Scientist: The target is bacterial large ribosomal subunit protein uL18: MKTTRRDATRSRHQRVRRKVVGTAERPRLAVFRSNQHIYAQVIDDAQQHTLAAASTVESDLKSSSGATCDASTAVGKLVAERAIEKGIKAVVFDRGGNLYHGRVKALADAAREAGLEF

The starting minibinder is: QDEFLRLRELYTSNGDPAIENMTLPQLRRVYRRLRRLYARSEDAAHRLFYRYFIADARDQIRRRERAAQ

Colleague: All structures and binding effects here are computed, not measured.

Scientist: What does S13E/Y52F do to the binder? S13 has no steady contact, while Y52 lies against target F32, H37, I38, Y39 and V57 and hydrogen-bonds to the backbone of F32 and S34.

Colleague: It is predicted to bind more tightly and becomes the current lead. F52 loses the hydrogen bonds but keeps the packing, extending it to target R33 and S34, while E13 grazes target R17. The site may need the ring more than the hydroxyl, though either edit could be responsible.

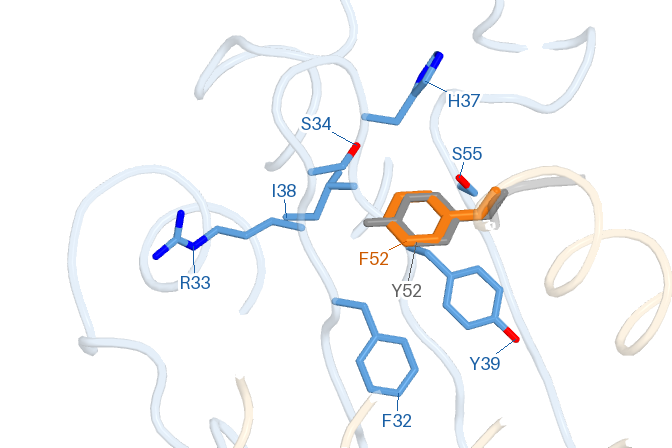
Binder edit Y52F beside target F32, H37, I38 and Y39, with the old side chain gray, the new one orange and target residues blue. Dashes in these pictures mark polar contacts in a single prediction; only those that persist from model to model count as bonds in the text.

Scientist: And Y11L, in helix 1? The tyrosine makes no lasting contact with the target.

Colleague: Predicted affinity is higher, so Y11L joins the current lead. Leucine makes no steady contact either, but the pose shifts and binder R8 gains a hydrogen bond to the backbone of target Q48. The benefit is probably indirect.

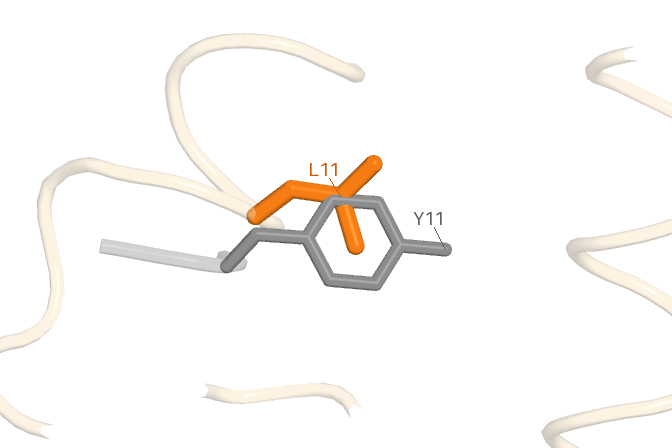
Binder edit Y11L, with no target residue near enough to draw.

Scientist: What about D16E, at a loop position with no stable target partner?

Colleague: It is predicted to be harmless, but brings no gain and isn't kept. Glutamate carries the same charge farther out and still finds no partner.

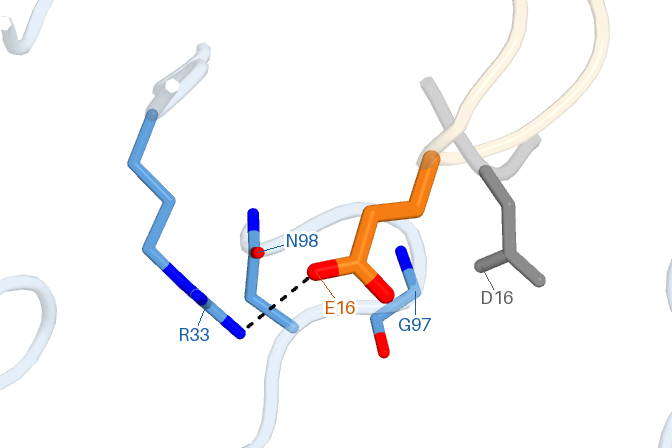
Binder edit D16E with target R33, G97 and N98.

Scientist: How does E13S/D56E fare? In the current lead, E13 forms a salt bridge with target R28, and D56 in helix 3 rests on target S34.

Colleague: This design is expected to be a weaker binder. Serine loses the bridge, E56 only brushes target S34 and N35, and binder D59 loses its hydrogen bond to N35. Both the missing charge and the longer acid could contribute.

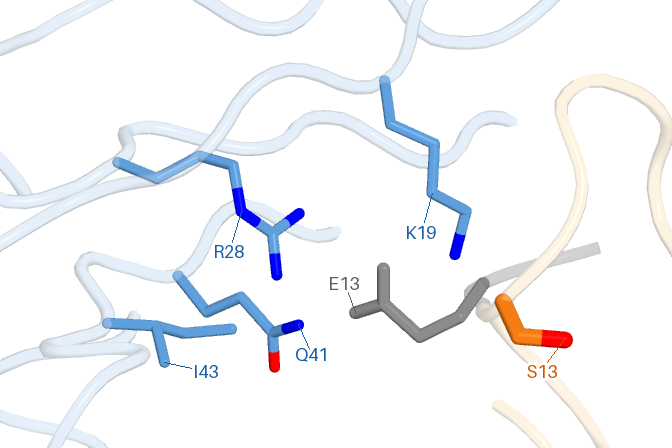
Binder edit E13S with target K19, R28, Q41 and I43.

Scientist: Take A45L/A55S, both in helix 3. A45 sits against target T50, and A55 just reaches target H37 and V57.

Colleague: The predicted effect is positive, and both edits enter the current lead. L45 spreads over target T50, A52 and A53, while binder S55 lightly touches target Q36 and H37. Leucine plausibly covers strand surface that alanine can't reach, but its share isn't isolated.

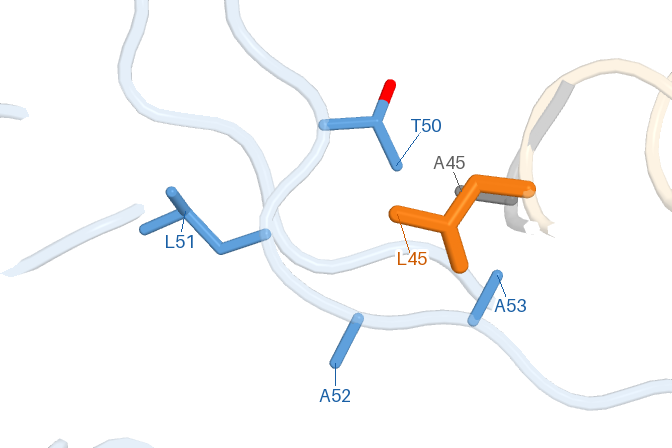
Binder edit A45L with target T50, L51, A52 and A53.

Scientist: What happens with D56M alone, replacing the aspartate against target S34?

Colleague: It is predicted to bind much more weakly. The pose shifts, leaving methionine in faint contact with target Y39 and Q41. Binder E13 loses its bridge to target R28, and binder R51 and D59 lose hydrogen bonds to target V57 and N35. A short acid seems to suit this polar loop better than a long hydrophobic chain.

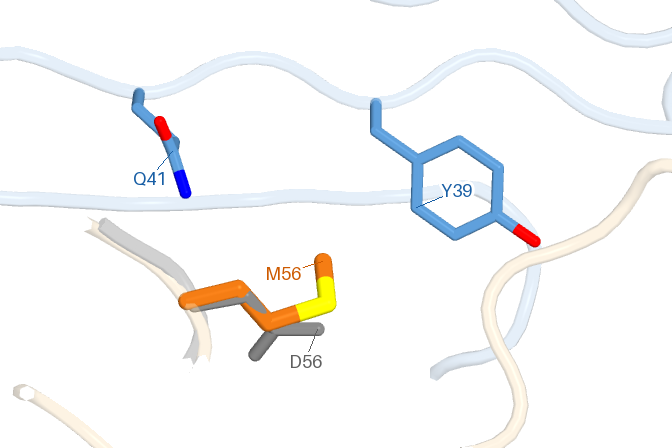
Binder edit D56M with target Y39 and Q41, the old binder laid onto the new pose.

Scientist: And L7Y/D16E? L7 has no steady contact, while D16 now lies against target G97.

Colleague: Predicted affinity is about the same, so the current lead stands. Y7 finds no partner, E16 skims target S11, and binder T12 gains a hydrogen bond to target Q41. These peripheral changes apparently matter little or cancel out.

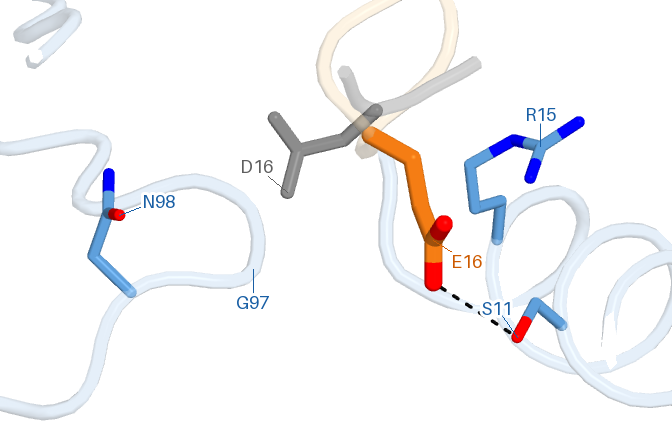
Binder edit D16E with target S11, R15, G97 and N98.

Scientist: Suppose we take D16E/F53V. D16 rests on target G97, and F53 in helix 3 grazes target F32.

Colleague: The pair is predicted to be harmful. E16 keeps only slight contact with G97, V53 has no steady partner, and the pose shifts, taking binder R8 off target I43. Since D16E looks neutral in earlier designs, I suspect valine, which is smaller and less suited to helices.

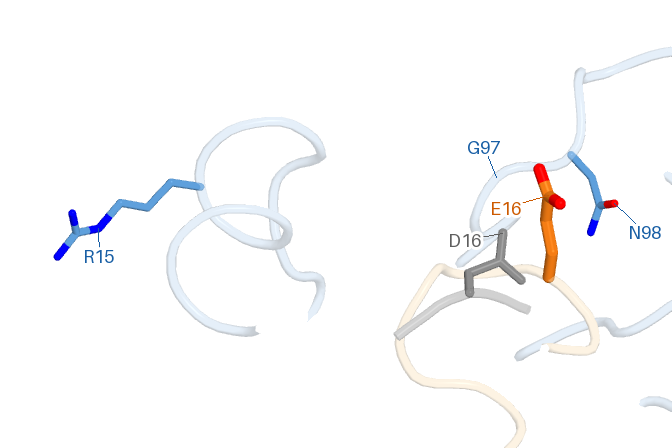
Binder edit D16E with target R15, G97 and N98.

Scientist: What about D16E/D56M, changing the aspartates that touch target G97 and S34?

Colleague: Predicted affinity is far lower. Both contacts survive, and E16 even forms a salt bridge with target R17, but the pose shifts and binder E13 loses target R28. D56M is the likely cause, given its effect alone, and the new bridge doesn't rescue it.

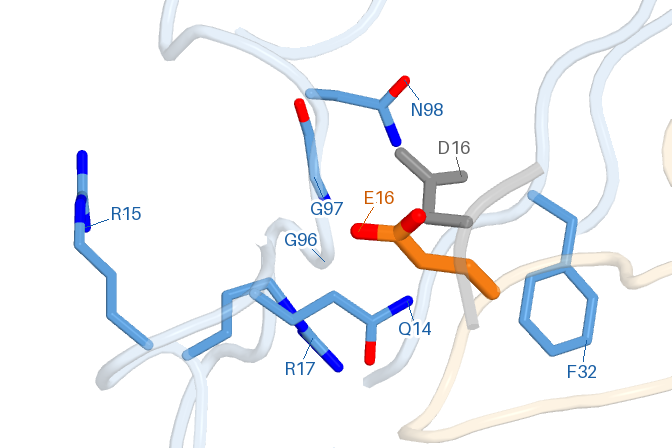
Binder edit D16E with target R15, R17, F32 and G97.

Scientist: How about F52I/S55Y? Binder F52 contacts target F32 through S34, H37 through Y39, and V57. Binder S55 brushes target Q36 and H37.

Colleague: This is expected to be a much weaker binder. I52 touches only target Y39, S55 and V57, and Y55 leans on V57. The pose shifts, costing binder R8 and D59 their hydrogen bonds to target Q48 and N35. Isoleucine probably can't fill the space of a flat ring, though the bulky tyrosine may also interfere.

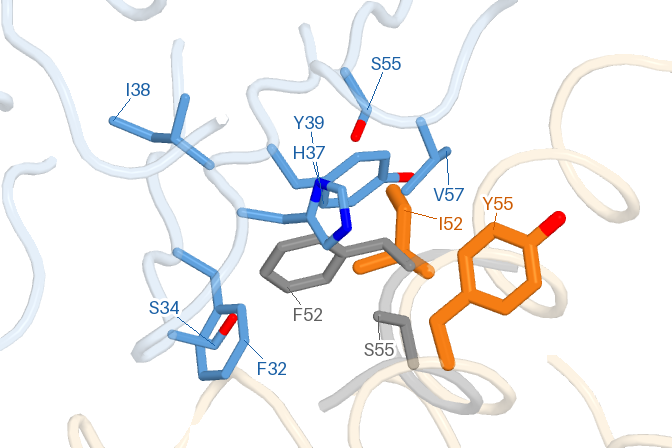
Binder edits F52I/S55Y with target F32, H37, Y39 and V57.

Scientist: What does R51Y/D56N do? R51 in helix 3 lies against target V57 and hydrogen-bonds to its backbone, and D56 touches target S34.

Colleague: The predicted effect is strongly negative. Y51 still touches V57 but loses the hydrogen bond, while N56 stays on S34 without the charge. Arginine's flexible reach, aspartate's charge or both may matter.

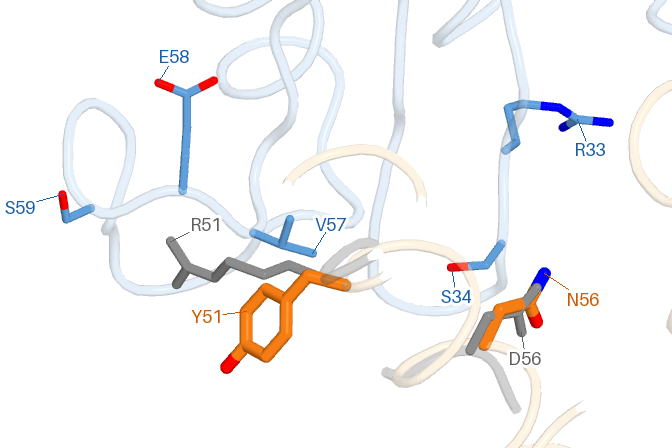
Binder edits R51Y/D56N with target R33, S34, V57 and E58.

Scientist: Farther along that helix, what about D59R/R63S? D59 hydrogen-bonds to target N35 and Q36, and R63 skims N35.

Colleague: It is predicted to bind more weakly. R59 rests on Q36 with neither hydrogen bond, and S63 has no steady contact. Aspartate can accept hydrogen bonds from this loop and arginine can't, which may explain the loss, though R63S could contribute.

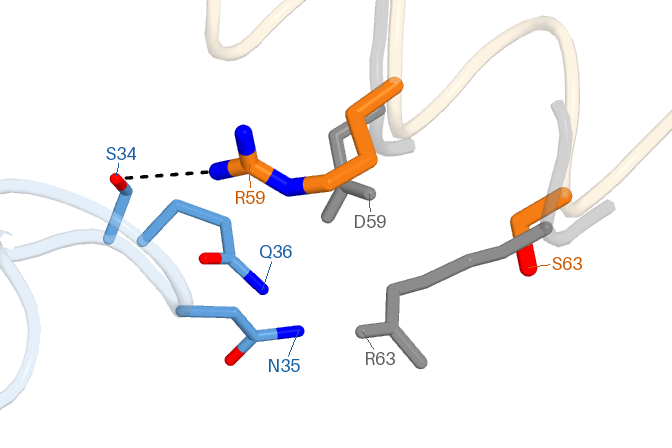
Binder edits D59R/R63S with target S34, N35 and Q36.

Scientist: And T12F? The threonine in helix 1 sits against target F32.

Colleague: That edit is predicted to be harmful. Phenylalanine also touches F32 but adds no partners, and neighbouring binder E13 loses its bridge to target R28. The extra bulk may push that loop out of position.

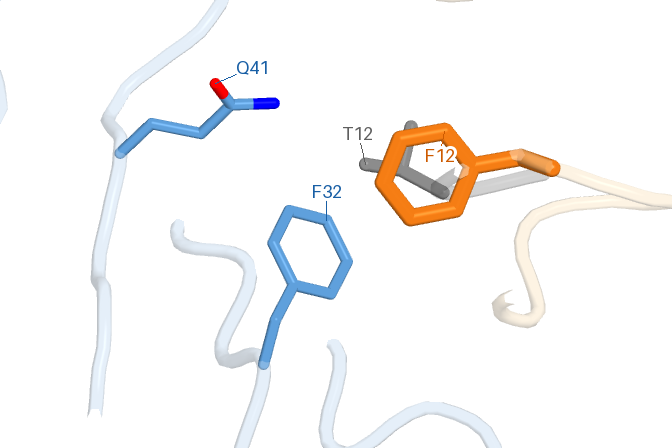
Binder edit T12F with target F32 and Q41.

Scientist: How does F4I/D59F fare? F4 lightly touches target T50, and D59 hydrogen-bonds to target N35 and Q36.

Colleague: Predicted affinity is lower. I4 still grazes T50, and F59 lies on N35 and Q36 without hydrogen bonds. In a shifted pose, binder L5 gains contact with target I43 and H49, but binder R8 loses its bonds to target Q48 and T50. R8 also approaches the like-charged target R28, which loses its bridge to binder E13. Added packing seems a poor trade for these polar contacts, whichever edit drives it.

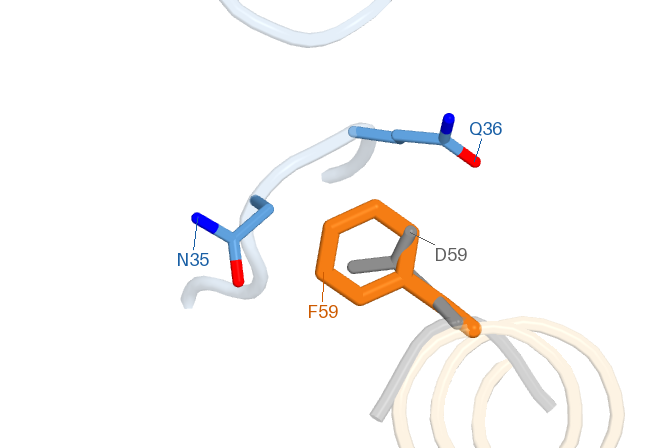
Binder edit D59F with target N35 and Q36.

Scientist: What about R51Y/F52Y? R51 hydrogen-bonds to the backbone of target V57, and F52 nestles among target F32, H37, Y39 and their neighbours.

Colleague: It is expected to be a far weaker binder. No reliable binding arrangement emerges, so contacts can't explain why. The starting design accommodates Y52, and R51Y appears in another large predicted loss, so I suspect position 51 more.

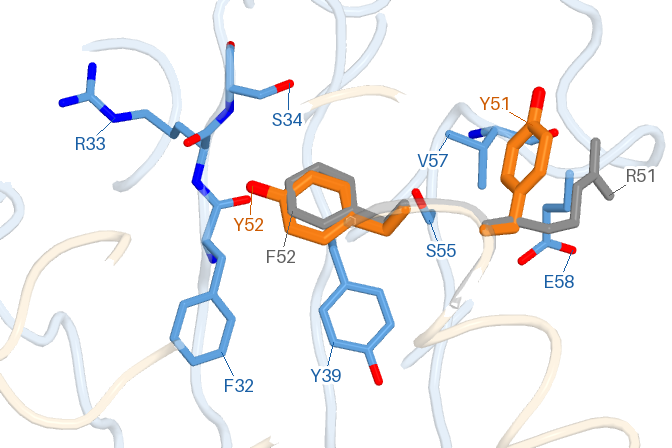
Binder edits R51Y/F52Y with target F32, Y39, V57 and E58, the variant laid onto the earlier design's pose.

Scientist: And L45R/F53V? L45 covers target T50, A52 and A53, while F53 just reaches target F32.

Colleague: The pair is predicted to be very harmful. R45 hydrogen-bonds to the backbone of target T50 and L51, but leaves the alanines and nears the positive target K86. V53 has no steady contact. The pose shifts, separating binder R8 from target I43 and binder E13 from target R28. Lost hydrophobic cover and charge repulsion probably add to any cost of F53V.

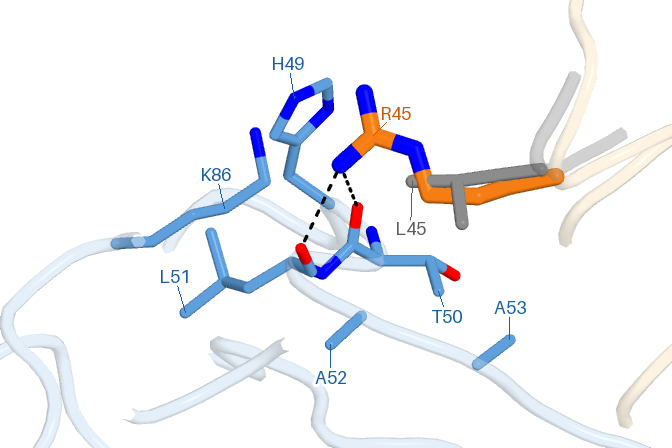
Binder edit L45R with target T50, L51, A52, A53 and K86.

Scientist: What happens with L45H/D56K? The leucine lies on target T50, A52 and A53, and the aspartate on target S34.

Colleague: This design is predicted to bind far more weakly. It adopts a different pose altogether, with H45 on target F32 and K56 brushing target E58. Removing a hydrophobic contact while reversing a charge probably undermines the original arrangement, though the two effects can't be separated.

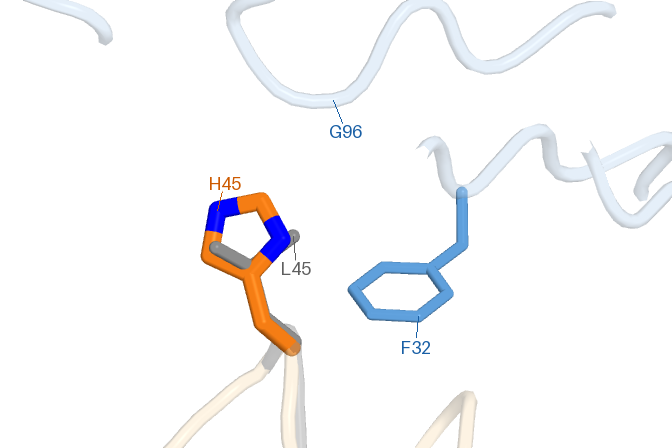
Binder edit L45H with target F32 and G96, the old binder laid onto the new pose.

Scientist: Which design is best overall?

Colleague: The one carrying Y11L/S13E/A45L/Y52F/A55S. It is predicted to bind much more tightly than the start, with a confidently modelled interface. Its sequence is: QDEFLRLRELLTENGDPAIENMTLPQLRRVYRRLRRLYARSEDALHRLFYRFFISDARDQIRRRERAAQ

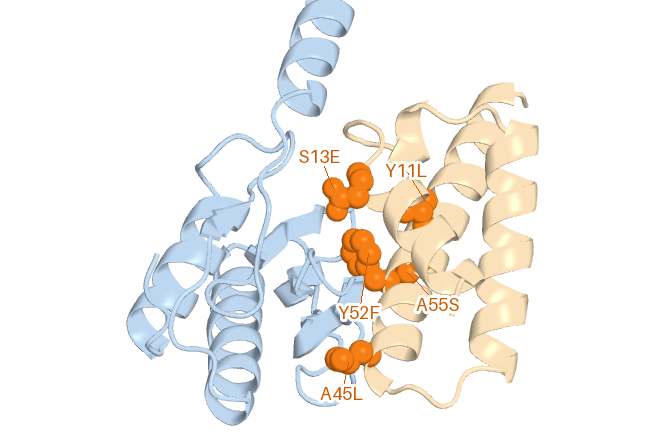
The final complex, with the target pale blue, the binder pale orange and side chains that differ from the start as orange spheres.

Scientist: So what does this target want from a binder?

Colleague: The predictions favor a hydrophobic face on helix 3 against the target's strands. Binder F52 supplies a ring among target F32, H37 and Y39, and L45 covers target T50, A52 and A53. Binder L48 and F49 also lie on target Y39, though neither is varied here.

Around that face, they favor specific polar partners: binder R51 for the backbone of target V57, short acids at 56 and 59 for the target's S34 to Q36 loop, and E13 for target R28. In helix 1, binder R8 hydrogen-bonds to target Q48 and T50, a small T12 suits target F32, and leucine is preferred to tyrosine at 11, apparently indirectly. Binder positions 7 and 16 look tolerant of the edits tried.

The predictions argue against methionine at 56 and a large ring at 12. Less directly, since those edits come in pairs, they disfavor other replacements of D56 or D59, tyrosine at 51, isoleucine at 52, valine at 53, and arginine or histidine at 45.